The target is a DUF7793 domain-containing protein.

Target sequence: MMPETIYAAGGKNILRVSGGIIESVWTPGSFVDVDDARDAMKATERICQGQRMPMLSVMADVEISAAARYEFAKSSDVSAIAVLGSSAVDRVVAAATSRDTQYPHEFFTSRTDAVEWLKGLIDAPEIPGMADQEPAARTP

Starting binder sequence: LPKGRRPTDAEVRALNRRLAKRFGLKPDADEFVRRFFEQMRELVDVIDDNGLHDLSEEEIAEAFRRLFGREL

All structures and binding changes described here are computed predictions, not measurements.

## Mutant 1

The binder's E62 rests on the target's V89, near the like-charged D61, while its R70 lies against F31 and forms a salt bridge with E63. Is E62V/R70Y a predicted upgrade over the starting design? No, it's a large downgrade. V62 still meets V89, and Y70 keeps both neighbors but offers E63 only a hydrogen bond. Losing the charge pair may outweigh any relief near D61.

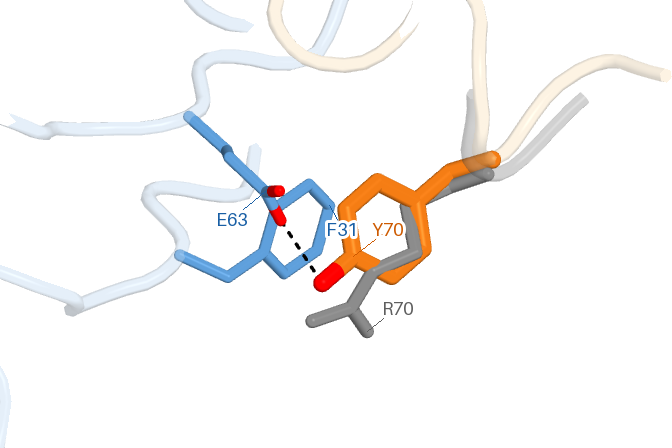
R70Y beside the target's F31 and E63, with the old side chain gray, the new one orange and target residues blue. These views use one predicted model apiece and draw its polar contacts as dashes; the description keeps to bonds found in a majority of the models.

## Mutant 2

The binder's E42 and D45 pair with the target's R69 and R99, L55 covers A88 and V92, and E59 touches V89. Is E42D/D45Y/L55F/E59V predicted to bind more strongly or more weakly than the starting design? Much more weakly. No reliable binding arrangement emerges. Shortening one acid and removing another could undo their salt bridges, but no single substitution can be blamed.

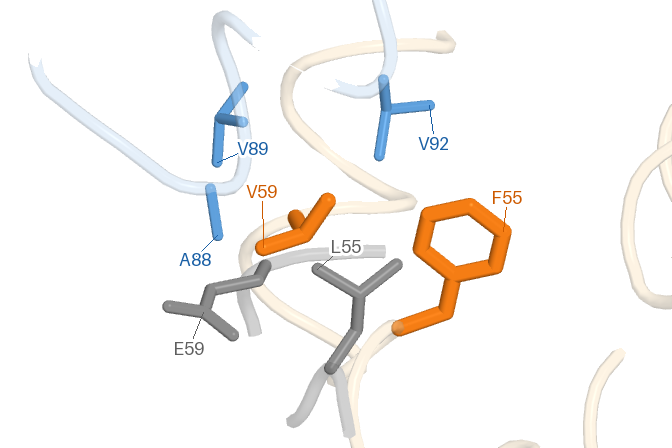
L55F and E59V overlaid on the earlier pose, near the target's A88, V89 and V92.

## Mutant 3

The binder's R66 lies against the target's V89 and V93, pairs with D61 and D90, and makes a backbone hydrogen bond with I64. E42, L55 and R70 meet R69, A88/V92 and F31/E63 respectively. True or false: E42Y/L55K/R66I/R70I lowers predicted binding. True, by a wide margin. Its placement on the target is uncertain, plausibly because charged partners disappear while lysine brings charge to a nonpolar patch.

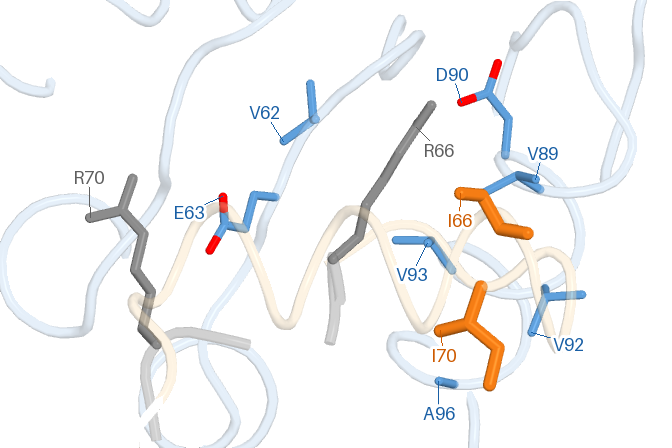
R66I and R70I overlaid on the earlier pose, with target residues including E63, V89, D90 and V93.

## Mutant 4

The binder's E71, at the end of helix 3, only grazes the target's A66. Is E71L a predicted upgrade over the starting design? Yes, and it becomes the best design so far. L71 has no lasting contact with the target, so the interface doesn't explain the gain; an effect on the binder's own helix is possible.

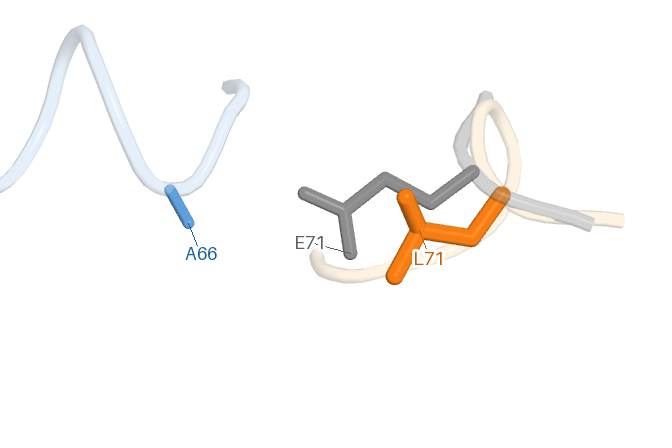
E71L with the target's A66.

## Mutant 5

In binder helix 2, L43 brushes the target's V92 and I47 presses on it. The loop residue L52 meets R91 and V92, and E59 meets V89. Is L43M/I47V/L52F/E59D a stronger or weaker predicted binder than the best design so far? Neither, it's about on par and isn't kept. Those contacts persist, and F52 also reaches A95. Each position keeps its chemical character, which probably explains the tolerance.

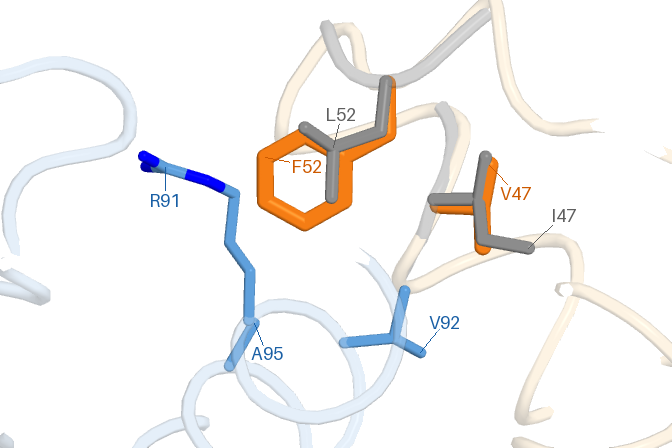
L52F and I47V near the target's R91, V92 and A95.

## Mutant 6

The binder's L52, L55 and A63 surround the target's V92, with the leucines also touching R91 and A88, while R65 skims E63. True or false: L52Y/L55M/A63D/R65K weakens predicted binding. True, it binds far less well, and no dependable complex is modelled. A63D is a suspect, since burying an acid against valine is costly, but it isn't tested alone.

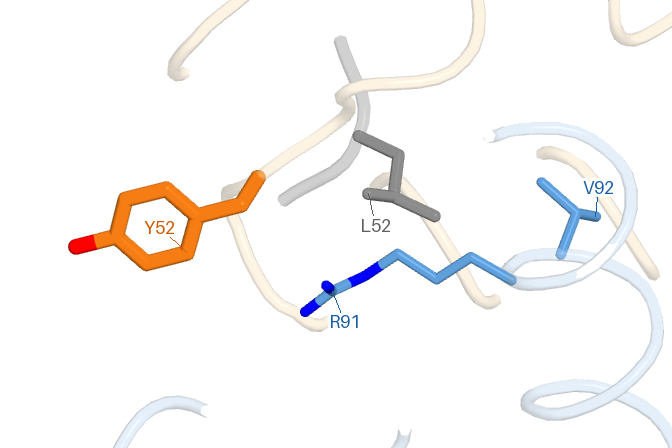
L52Y overlaid on the earlier pose, beside the target's R91 and V92.

## Mutant 7

L55, in the binder loop before helix 3, sits against the target's A88 and V92. Is L55G a predicted upgrade over the best design so far? No, it's a steep downgrade. G55 makes no consistent target contact. Glycine likely leaves this nonpolar patch uncovered and may also loosen the loop.

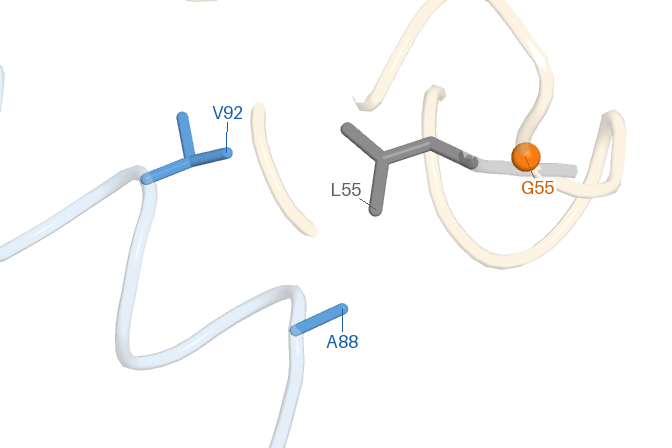
L55G with the target's A88 and V92.

## Mutant 8

Again the binder's L55 covers the target's A88 and V92. Does L55R make a stronger or weaker predicted binder? Far weaker. R55 touches both and hydrogen bonds to the A88 backbone, but sits near the target's positive R91. The binder's N50 gains contact with A95 while its I47 loses V92. Together with the glycine result, this suggests the site needs uncharged, nonpolar bulk.

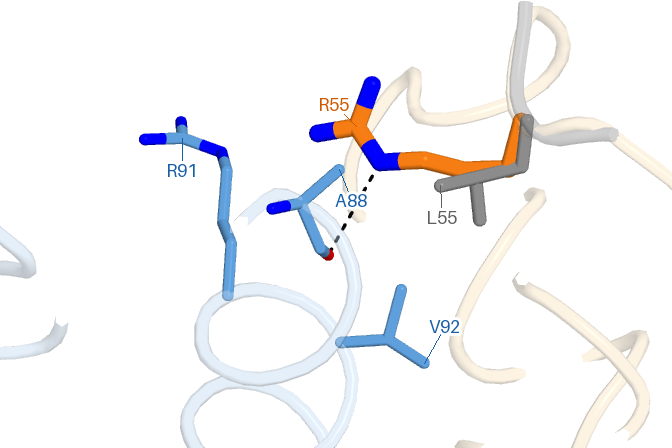
L55R among the target's A88, R91 and V92.

## Mutant 9

In the best design so far, D45 of helix 2 only just reaches the target's R99. True or false: D45K reduces predicted binding. True, it binds less well. K45 is equally marginal, and the binder's E42 picks up a salt bridge with R99. Even a glancing position may benefit from a negative charge when an arginine is nearby.

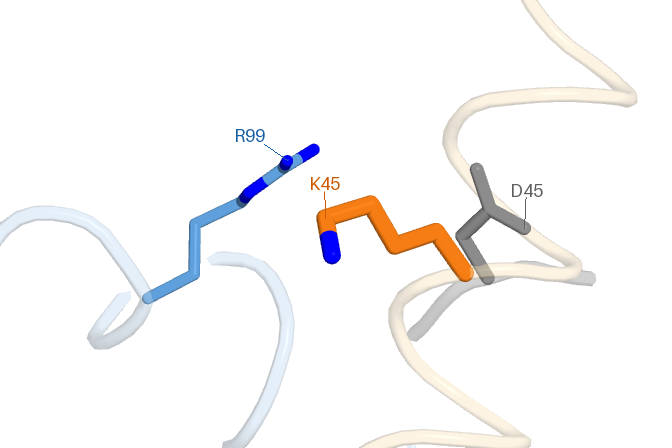
D45K near the target's R99.

## Mutant 10

The binder's L52 lies on the target's R91 and V92, and R70 joins F31 and E63. Is L52E/R70F a predicted upgrade? No, it's a major downgrade. E52 keeps its neighbors and adds a salt bridge to R91, but F70 shifts to the target's S65 and the binder's A63 loses V92. The new charge pair apparently can't offset the lost E63 bridge and poorer nonpolar packing.

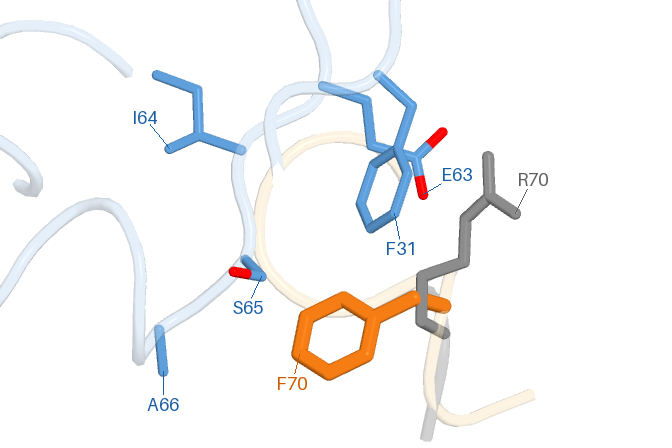
R70F with target residues including F31, E63 and S65.

## Mutant 11

In binder helix 3, E59 rests on the target's V89, and R65 now has only a faint contact with E63. Is E59Q/R65L predicted to bind more strongly or more weakly? More strongly, so both substitutions join E71L in the best design so far. The contacts are essentially unchanged. Neutral glutamine may suit valine better, and leucine favors helices, but neither can be credited alone.

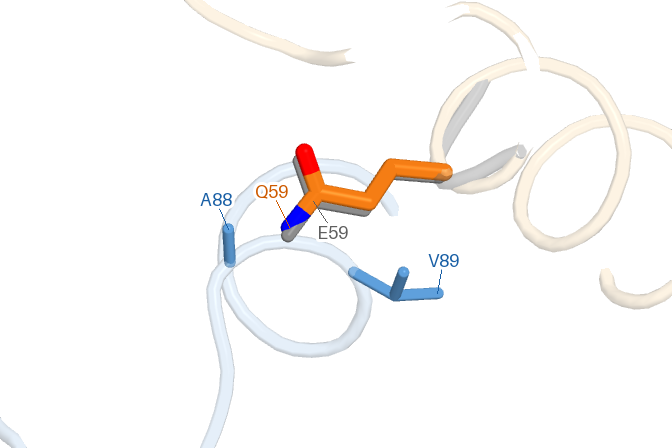
E59Q beside the target's A88 and V89.

## Mutant 12

A10, in binder helix 1, has no regular contact with the target. True or false: A10E costs predicted binding. False; it binds about as well, and the best design so far stands. E10 also stays clear of the target, which probably explains the indifference.

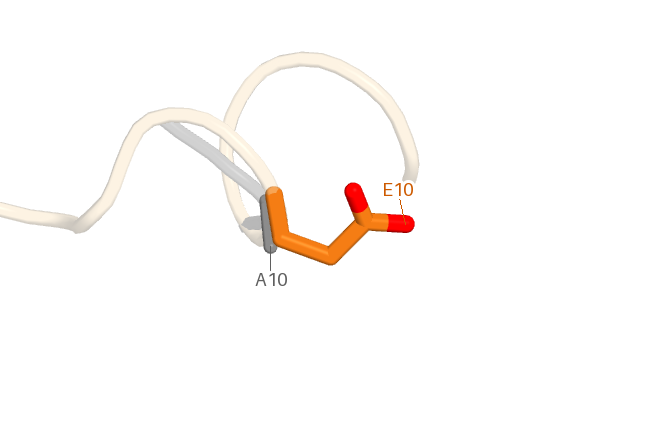
A10E, with no target residue close enough to draw.

## Mutant 13

The binder's V46 nestles against the target's A95, A96 and R99. I47 meets V92, L55 meets A88, and F68 grazes R69. Is V46W/I47M/L55V/F68K a predicted upgrade? No, it's a severe downgrade, with no trustworthy fit to the target. Tryptophan may be too large for the valine's place, and lysine may repel R69, though the effects can't be separated.

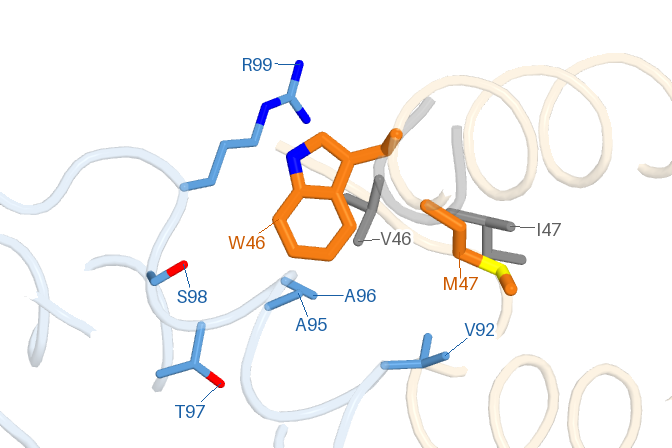
V46W and I47M overlaid on the earlier pose, with target residues including V92, A95, A96 and R99.

## Mutant 14

In binder helix 3, L67 contacts the target's R69, V93 and A96, and R70 contacts F31 and E63. Is L67P/R70Q a stronger or weaker predicted binder? Much weaker, and its position is left unresolved. Proline probably distorts the helix, while glutamine cannot replace the salt bridge to E63.

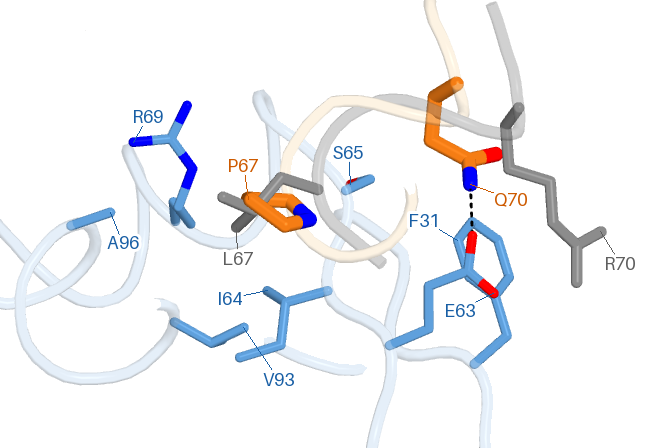
L67P and R70Q overlaid on the earlier pose, with target residues including F31, E63, R69, V93 and A96.

## Mutant 15

R22, in binder helix 1, makes no persistent target contact. True or false: R22K leaves predicted binding worse off. False; it binds about equally well and isn't carried forward. K22 keeps the charge and likewise stays off the interface, so little change is expected.

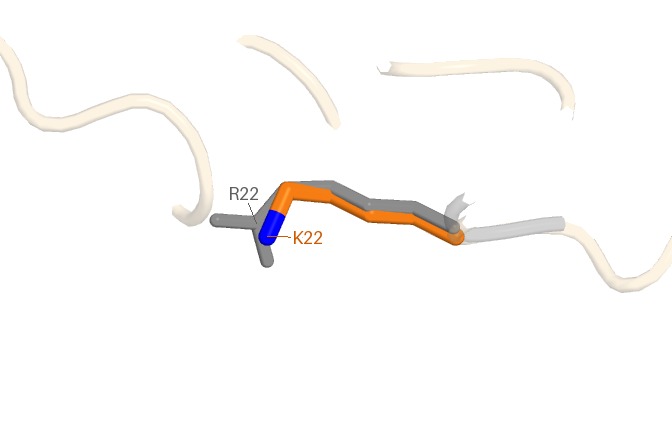
R22K, with no target residue near enough to show.

## Mutant 16

The binder's L55 touches the target's A88, E62 touches V89 near D61, L67 meets R69, V93 and A96, and R70 meets F31 and E63. Is L55I/E62R/L67Y/R70Q a predicted upgrade? No, it's a big downgrade. I55 and R62 retain A88 and V89. Y67 gains hydrogen bonds involving R69 and A96 but loses V93, and Q70 moves to S65 and A66. The binder's L43 gains V92, yet E42 loses its R69 bridge and R66 its backbone bond to I64, suggesting that the binder sits less well overall.

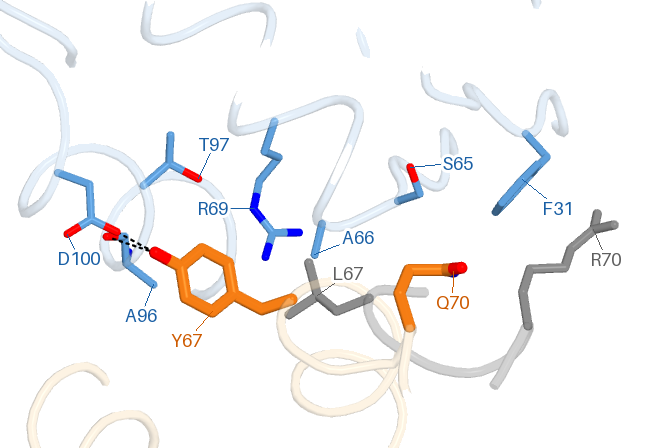
L67Y and R70Q with target residues including F31, S65, A66, R69 and A96.

## Mutant 17

Along binder helix 2, D45 skims the target's R99, V46 meets A95, A96 and R99, and N50 brushes A95. R70 holds F31 and E63. Is D45S/V46I/N50M/R70F predicted to be stronger or weaker? Far weaker. S45 hydrogen bonds to R99, M50 lies on R91 and A95, and the binder's D49 and L67 gain bonds to R99 and R69. However, I46 loses A95 and F70 keeps only F31. The missing E63 bridge is again a plausible contributor.

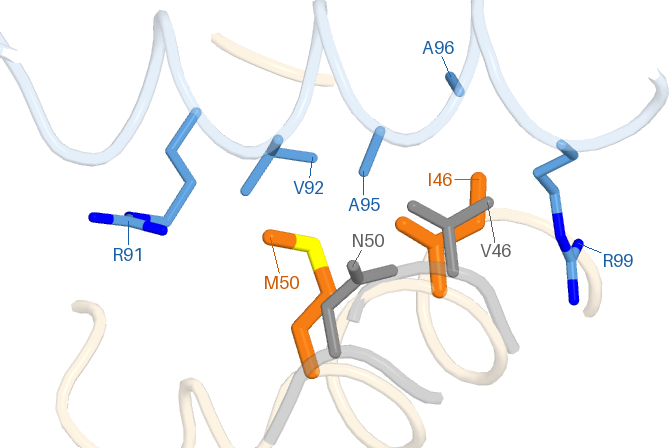
V46I and N50M near the target's R91, V92, A95, A96 and R99.

## Mutant 18

The binder's E42, R66 and R70 form salt bridges with the target's R69, D61 and E63, and V46 lies on A95, A96 and R99. True or false: E42K/V46F/R66K/R70A hurts predicted binding. True, it binds much less well. K42 drops out of contact, F46 loses A95, and A70 retains only F31. K66 preserves the D61 bridge and I64 backbone bond but loses V89, while L67 gains a backbone bond to R69. Lost charge pairing at positions 42 and 70 likely contributes.

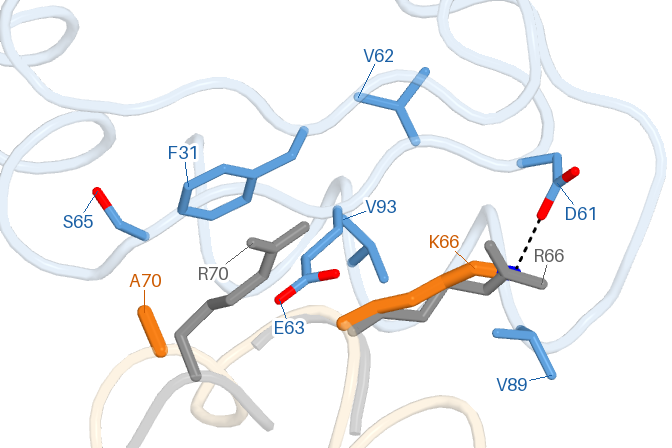
R66K and R70A with target residues including F31, D61, E63, V89 and V93.

## Mutant 19

The binder's L1, A10 and K26 have no sustained target contacts, and L52 now touches only the target's R91. Is L1M/A10E/K26M/L52M a predicted upgrade over the best design so far? Yes, and all are kept. M52 reaches V92 as well as R91, while the others remain off the interface. Flexible, nonpolar methionine may fit this spot better, but its effect isn't isolated; A10E alone makes little difference.

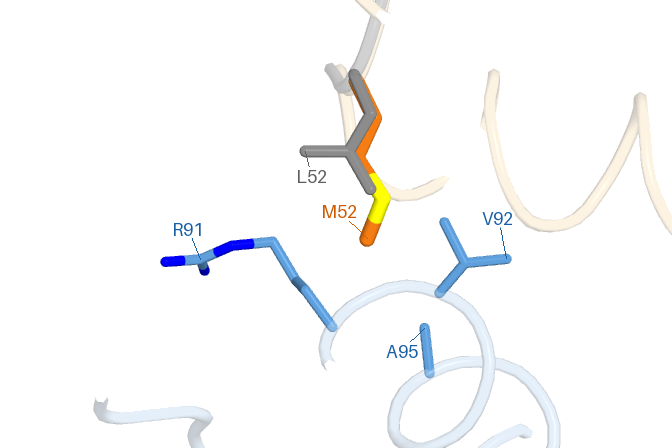
L52M near the target's R91, V92 and A95.

## What does this target want from a binder?

The best design overall carries L1M/A10E/K26M/L52M/E59Q/R65L/E71L. It has a confidently modelled interface and is predicted to bind far better than the start.

Final binder sequence: MPKGRRPTDEEVRALNRRLAKRFGLMPDADEFVRRFFEQMRELVDVIDDNGMHDLSEEQIAEAFLRLFGRLL

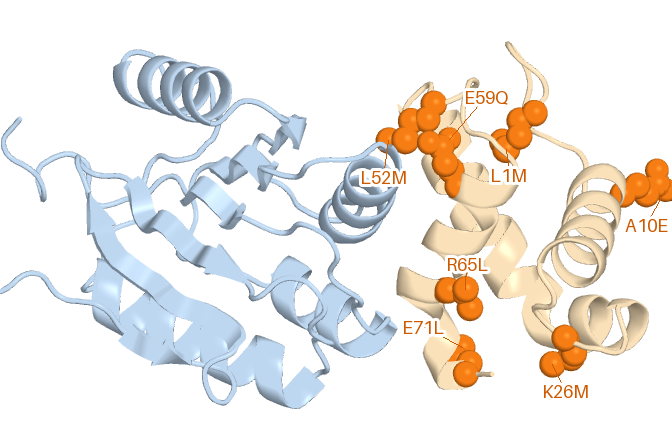
The whole final complex, with the target pale blue, the binder pale orange and side chains that differ from the start as orange spheres.

The predictions favor nonpolar coverage of the target helix spanning A88 to A96. The binder supplies valine at 46 against A95 and A96, isoleucine at 47, methionine at 52 and a small alanine at 63 around V92, and leucine at 67 against V93 and A96. Neutral glutamine at 59 suits V89. Leucine at 55 is worth keeping: it isn't among the final design's main contacts, but glycine or arginine alone there sharply lowers predicted binding.

Around that patch, the predictions favor complementary charges: arginine at binder position 66 for the target's D61 and D90, arginine at 70 for E63 and F31, glutamate at 42 for R69, and aspartate over lysine at 45 near R99. Every mutant replacing E42, V46, R66, L67 or R70 fares far worse, though always with other substitutions present.

The models argue against putting charge on the nonpolar patch, positive residues near the target's arginines, bulky rings at 46 or proline within helix 3. They favor preserving the central contacts and making changes at the edges, since new hydrogen bonds and salt bridges repeatedly appear in mutants that are predicted to bind worse.